Engineer: The target is a core-binding (CB) domain-containing protein from Actinomycetes: MTEPQREQLAEAQAELLRALLAGGPTPSGFDPERLRVEADALLAKRRRVVAMLEPDARAELDDDFVQLFNEYARTNPRQVGTRAREDAAGFVEWARGQGRLERPRTRWWTFRRATGNGR

The starting nanobody, numbered sequentially along its chain, is: QVQLVESGGGMVQPGGSLRLSCAASGFTFDDDIDSWVRRAPGKGPEWVSTILKDTGFLYYADSVKGRFTISRDNAKNTLYLQMNSLKPEDTALYYCARVSLDEDDGDLNFHWGQGTQVTVSS

Predicted starting complex, target first:
Amino acid sequence: MTEPQREQLAEAQAELLRALLAGGPTPSGFDPERLRVEADALLAKRRRVVAMLEPDARAELDDDFVQLFNEYARTNPRQVGTRAREDAAGFVEWARGQGRLERPRTRWWTFRRATGNGR
Amino acid sequence: QVQLVESGGGMVQPGGSLRLSCAASGFTFDDDIDSWVRRAPGKGPEWVSTILKDTGFLYYADSVKGRFTISRDNAKNTLYLQMNSLKPEDTALYYCARVSLDEDDGDLNFHWGQGTQVTVSS
Repeated sequence: MTEPQREQLAEAQAELLRALLAGGPTPSGFDPERLRVEADALLAKRRRVVAMLEPDARAELDDDFVQLFNEYARTNPRQVGTRAREDAAGFVEWARGQGRLERPRTRWWTFRRATGNGR
Repeated sequence: QVQLVESGGGMVQPGGSLRLSCAASGFTFDDDIDSWVRRAPGKGPEWVSTILKDTGFLYYADSVKGRFTISRDNAKNTLYLQMNSLKPEDTALYYCARVSLDEDDGDLNFHWGQGTQVTVSS
């Protein structure tokens, strides 16, 4: 399948994907309450993966992590074809830009994975 | 990683029936959003139906409600579209599509099959 053909087919589902992944409006013919349940489940899974990939950020944010991640996710929809490490890095940079996360403490956990992660 | 292969298309007269299958191979995930999308000659893609794997809820475009039924066999990792009371305007290349979230690495992916042709004519 060519790139233009793939983009056109993805566009056919774009309204549904916005509703599920980006807080967009419910498409015609869909039950809004059931879509909200699915969207919440997908958000929770996205959040869990980010917490696993960025444990220092998760720990620093502590009780604020869930609420702050949900805010990030609403304005930063996960793009199809992107890696979860890129998503996690994007959240960390966004949180730093909000003043809610300090720079990583790279010498604080010597057993921690190296700071050479991708974005 | 995931490959989707459609089958079951063919030529049928108006009023007839066909059952499309979409066999998924490779690894599957719990949060799959499975859809059928069709492209008629000279037209852009049109969404047909979606099944949400987690809850099993089913959604249909108005043009196919009451005539088409989407279903999924999780044990066989196969998506189906039962098409009844077919009309000439249902003539199209039918694709299955999957949006998946990989539980292990968290990647979010679109997968599309190559399509299966459905032709409804006298």

Analyst: All structures and binding effects here are predictions rather than measurements, and may be mistaken.

Engineer: What is the predicted binding consequence of F57Q+L108Q?

Analyst: Decline. In the starting binder, CDR2's Phe57 rests against target Arg34, while CDR3's Leu108 lies against target Arg78 and Val80 and shares a backbone hydrogen bond with Gly81. The variant cannot be placed reliably, so its contacts are unknown. The start remains the baseline.

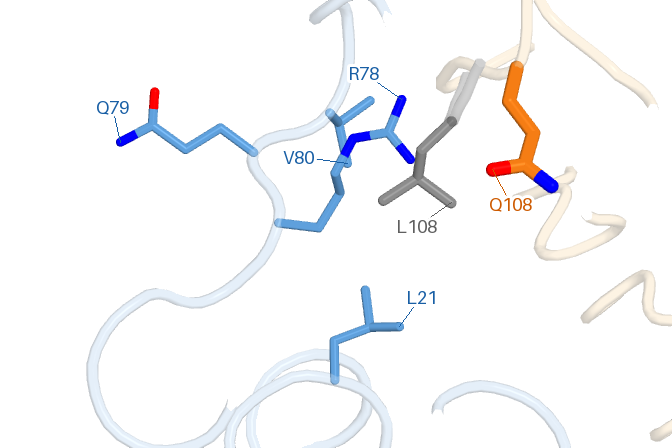
L108Q overlaid on the earlier pose near target Arg78 and Val80, with the old side chain gray, the new one orange and target residues blue. Each close-up shows one of several predicted models, with close polar atoms joined by dashes; only those that persist from model to model count as bonds in the text.

Engineer: Is F57Q alone predicted to bind more strongly or more weakly than the baseline?

Analyst: More weakly. Again no reliable pose emerges, but this mutation is enough to hurt by itself. Glutamine probably cannot replace the flat ring lying against target Arg34.

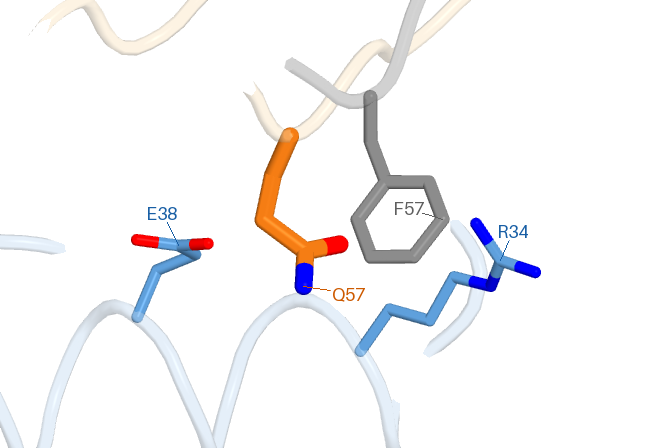
F57Q beside target Arg34 and Glu38.

Engineer: Should I prioritize D54L+L101F when choosing binders to make?

Analyst: Yes, predicted binding rises, and this becomes the baseline. CDR2's Asp54 sits near target Glu38, a like charge; leucine removes that likely repulsion and touches target Ala41. In CDR3, Phe101 keeps leucine's contact with target Lys45 and extends to Arg46 and Val49. Either mutation, or both, could be responsible.

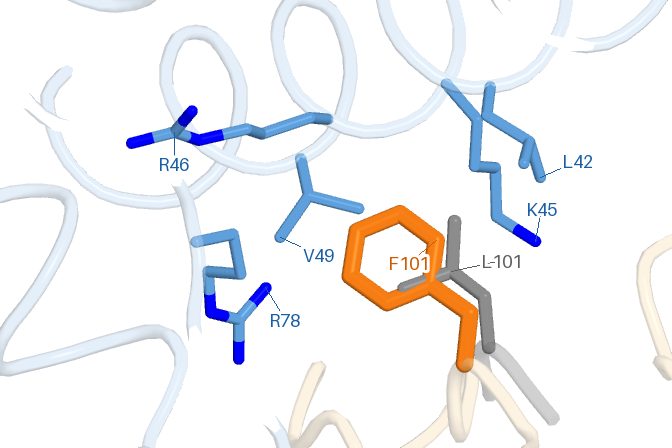
L101F among target Lys45, Arg46 and Val49.

Engineer: Is L54E+F57I an improvement or a regression in modelled binding?

Analyst: A regression. Binder Glu54 gives up target Ala41 without finding a stable partner, and returns negative charge to the neighborhood of Glu38. Binder Ile57 still touches target Arg34, though without an aromatic face. Both mutations may contribute.

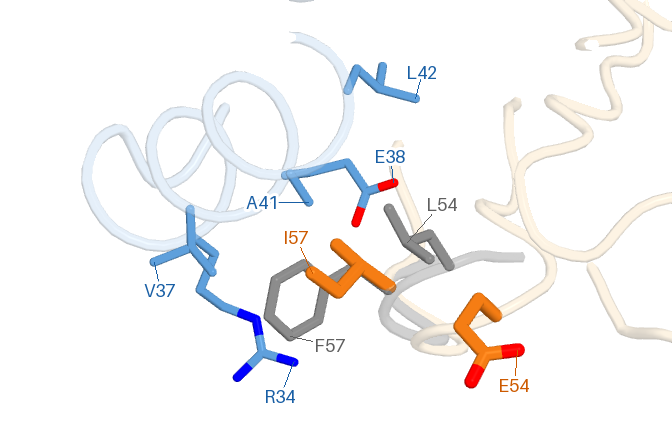
L54E+F57I with target Arg34, Glu38 and Ala41.

Engineer: Which way is D31I+Y59H expected to shift affinity?

Analyst: Sharply upward, making it the new baseline. In CDR1, Ile31 keeps aspartate's contact with target Leu42 but loses its salt bridge to Lys45, which binder Asp30 takes over. In CDR2, Tyr59 touches target Phe30 and Leu35; histidine keeps Phe30, adds target Asp31 and Arg34, and hydrogen-bonds to that aspartate's backbone. The binder also repositions, with its Ile33 meeting target Leu16 and Leu17, so neither mutation can take sole credit.

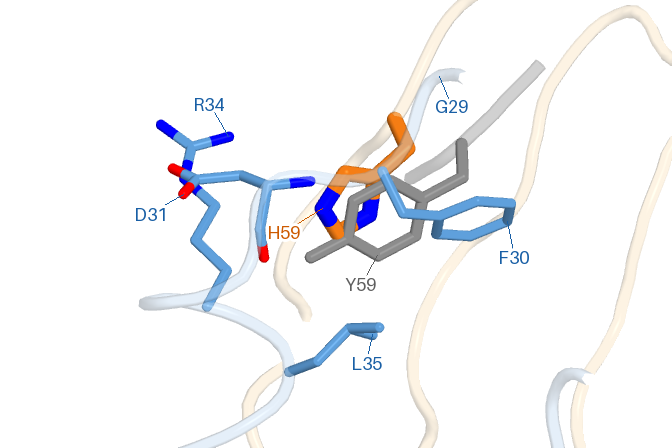
Y59H with target Phe30, Asp31 and Arg34.

Engineer: Is L54W predicted to improve on the baseline?

Analyst: Yes, an improvement, and it is carried forward. Binder Leu54 now touches target Glu38, Ala41 and Leu42, with a backbone hydrogen bond to Glu38. Tryptophan instead lies across Leu42 and Lys45, where its broad ring plausibly covers both the leucine and the lysine's hydrocarbon stem. Binder Phe57 also gains target Leu35 and Glu38.

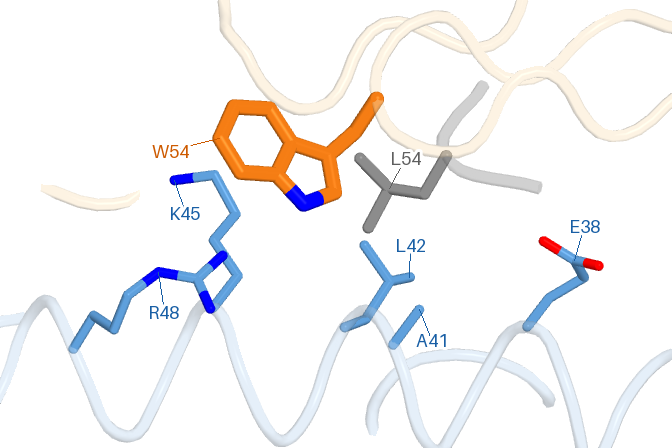
L54W beside target Glu38, Leu42 and Lys45.

Engineer: Briefly, what is the computed binding consequence of W54A?

Analyst: A steep decline. Binder Ala54 touches target Glu38 and hydrogen-bonds to it through the backbone, but tryptophan's packing against Leu42 and Lys45 is gone. A methyl group appears too small to cover this stretch of helix.

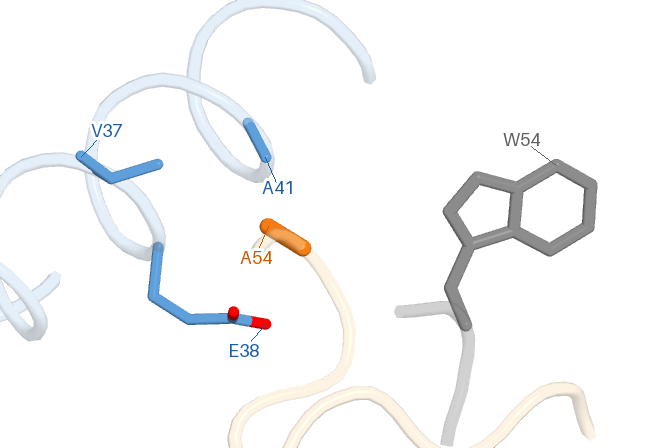
W54A near target Glu38 and Ala41, with the earlier binder overlaid on the new pose.

Engineer: Is W54L+F101W a stronger or weaker binder in the predictions?

Analyst: Weaker. Binder Leu54 touches target Ala41 and Leu42 but misses Lys45. The baseline's Phe101 now sits among target Leu17, Leu21, Arg78 and Val80, and tryptophan there keeps all but Val80. Undoing the favorable L54W could explain the drop, leaving the effect of F101W uncertain.

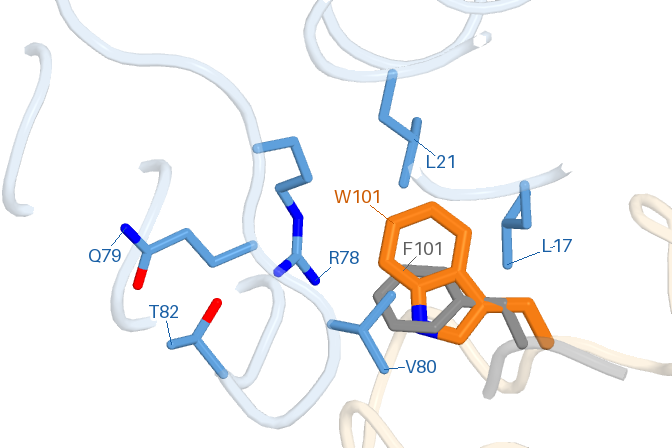
F101W among target Leu17, Leu21, Arg78 and Val80.

Engineer: Does F57R+V99N deserve priority?

Analyst: No, predicted binding falls a long way. Binder Phe57 nestles among target Phe30, Arg34, Leu35 and Glu38, whereas arginine loses that packing and brings a positive charge close to Arg34. In CDR3, Val99 rests on target Gln13, which asparagine only grazes. Repulsion and lost packing are both plausible causes.

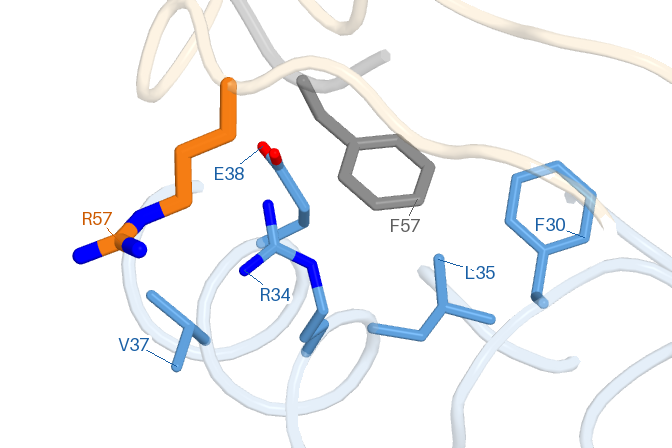
F57R with target Phe30, Arg34, Leu35 and Glu38.

Engineer: For predicted binding, is F110D an improvement or a regression?

Analyst: A large regression. CDR3's Phe110 covers target Ala10, Gln13 and Ala14, while aspartate retains only Gln13. The small alanines probably offer a nonpolar platform that suits a ring and does nothing to stabilize a charge.

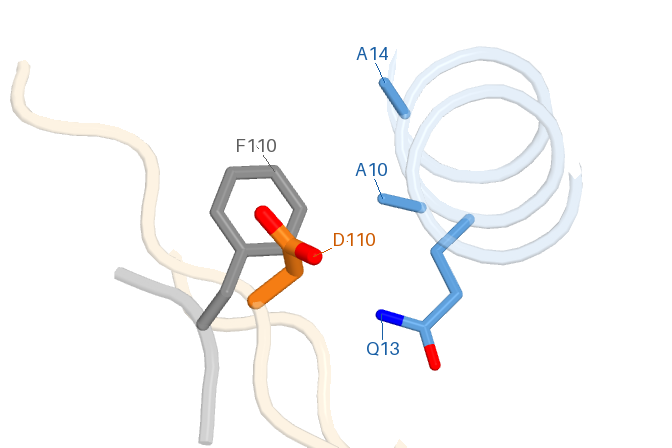
F110D beside target Ala10, Gln13 and Ala14.

Engineer: In which direction does W54A+F101I move computed affinity?

Analyst: Far downward. Binder Ala54 again gives up target Leu42 and Lys45. Binder Ile101 leaves phenylalanine's site around target Leu17 and Leu21, instead touching Lys45 and making a backbone hydrogen bond to it, and the pose changes. W54A is already very costly alone, so isoleucine's share is unclear.

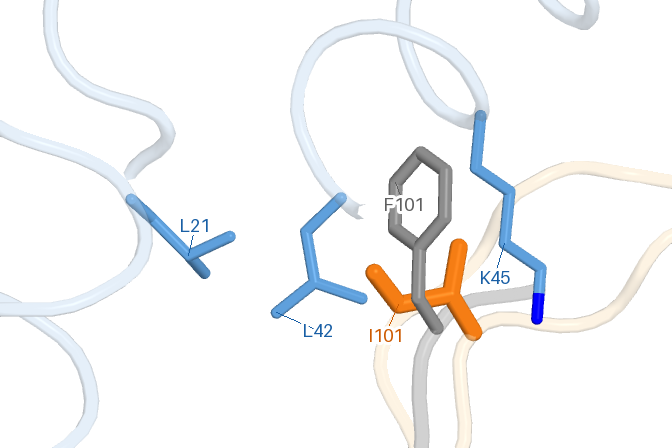
F101I near target Leu21 and Lys45, with the earlier binder overlaid on the new pose.

Engineer: Is W54Q+G106Q expected to improve on the baseline?

Analyst: No, it is a big step backward. Binder Gln54 touches target Glu38, Ala41 and Leu42, but lacks tryptophan's contact with Lys45. CDR3's Gly106 shares a backbone hydrogen bond with target Gly81; glutamine loses it and merely brushes Arg78, Thr82 and Arg83. Either loss could matter.

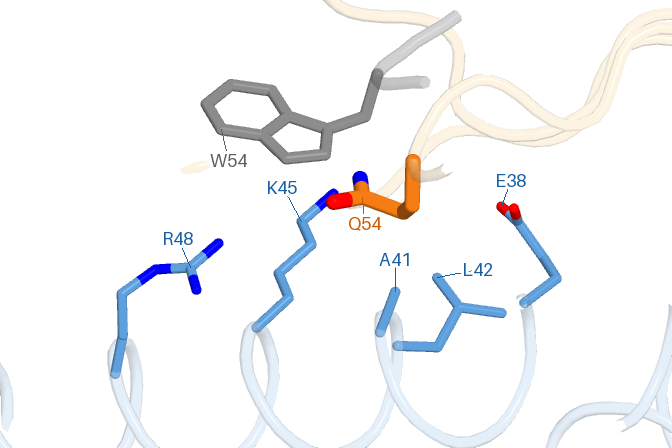
W54Q near target Glu38, Leu42 and Lys45, with the earlier binder overlaid on the new pose.

Engineer: In short, what does H59Y+E103D do to predicted binding?

Analyst: It causes a major decline. Binder Tyr59 keeps target Phe30 but loses histidine's hydrogen bond, which in this baseline goes to the Gly29 backbone. CDR3's Glu103 forms a salt bridge with target Lys45 and backbone hydrogen bonds with Arg78 and Ala84. Aspartate holds no lasting contact despite having the same charge, perhaps because it is shorter. The binder also moves, and the mutations' effects cannot be separated.

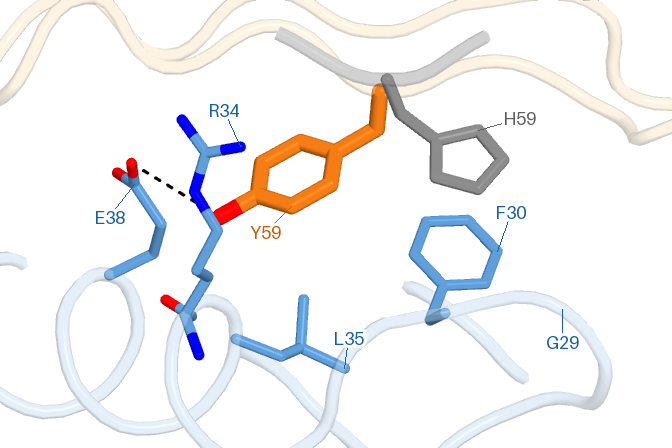
H59Y beside target Gly29 and Phe30.

Engineer: Is F101D modelled as stronger or weaker than the baseline?

Analyst: Much weaker. In an altered pose, binder Asp101 gains a salt bridge to target Arg78 and a backbone hydrogen bond to Lys45. These apparently cannot compensate for removing the ring from the largely nonpolar site formed by Leu17, Leu21, Arg78 and Val80.

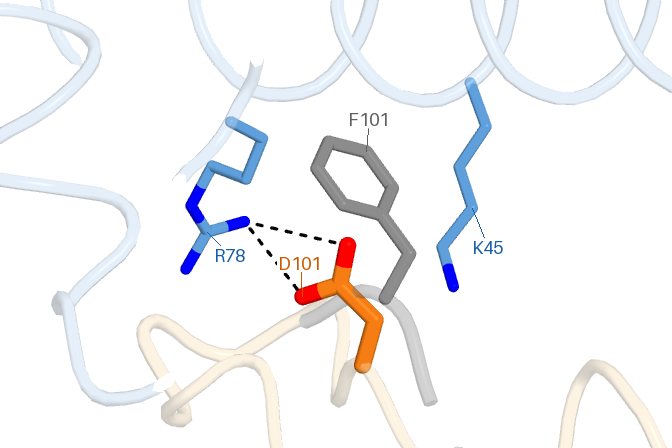
F101D near target Lys45 and Arg78, with the earlier binder overlaid on the new pose.

Engineer: Should I prioritize G106L?

Analyst: No, expected binding drops sharply. Binder Leu106 touches target Arg78, but glycine's backbone bond to target Gly81 disappears and the binder sits differently. Glutamine loses that bond too, suggesting that the loop needs glycine's small size or flexibility to approach closely.

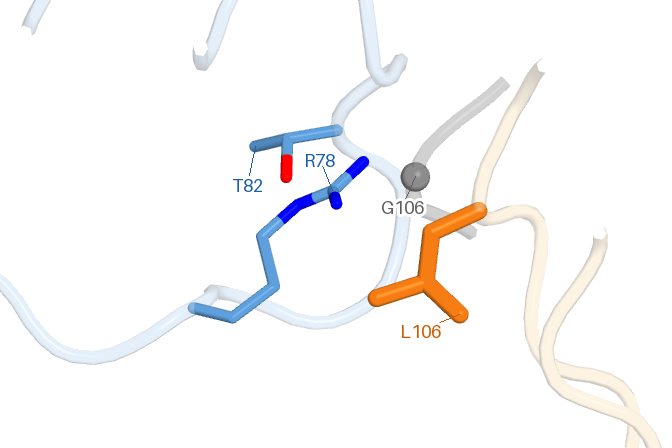
G106L near target Arg78 and Thr82, with the earlier binder overlaid on the new pose.

Engineer: Which variant ranks best overall?

Analyst: The one carrying D31I+D54W+Y59H+L101F relative to the start. It is predicted to bind far better, with a confidently modelled interface: QVQLVESGGGMVQPGGSLRLSCAASGFTFDIDIDSWVRRAPGKGPEWVSTILKWTGFLHYADSVKGRFTISRDNAKNTLYLQMNSLKPEDTALYYCARVSFDEDDGDLNFHWGQGTQVTVSS

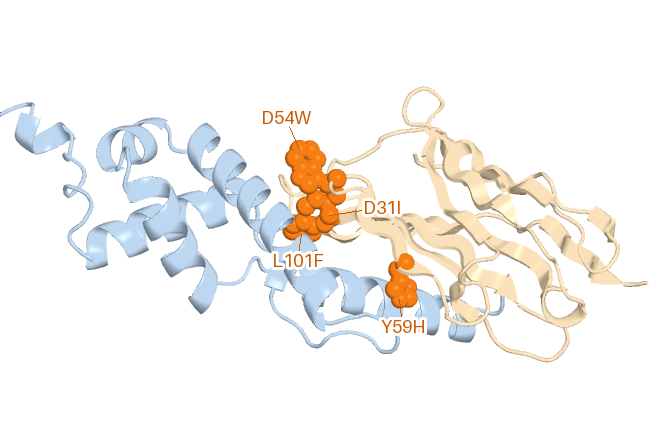
The final complex, with the target pale blue, the binder pale orange and side chains that differ from the start as orange spheres.

Engineer: What does this target want from a binder?

Analyst: The predictions favor aromatic side chains against its helices: binder Trp54 over target Leu42 and Lys45, Phe57 by target Arg34 and Leu35, Phe101 against target Leu17 and Leu21, and Phe110 over target Ala10 and Ala14. They also favor glycine at binder position 106, bonding to the target's loop at Gly81. The binder's nonpolar Ile31, hydrogen-bonding His59 and long, acidic Glu103 look suitable too, though their support comes only from paired mutations.

They disfavor shrinking binder Trp54, replacing those phenylalanines with polar or charged residues, and adding bulk at Gly106. Like charges beside target Glu38 or Arg34 are probably best avoided as well.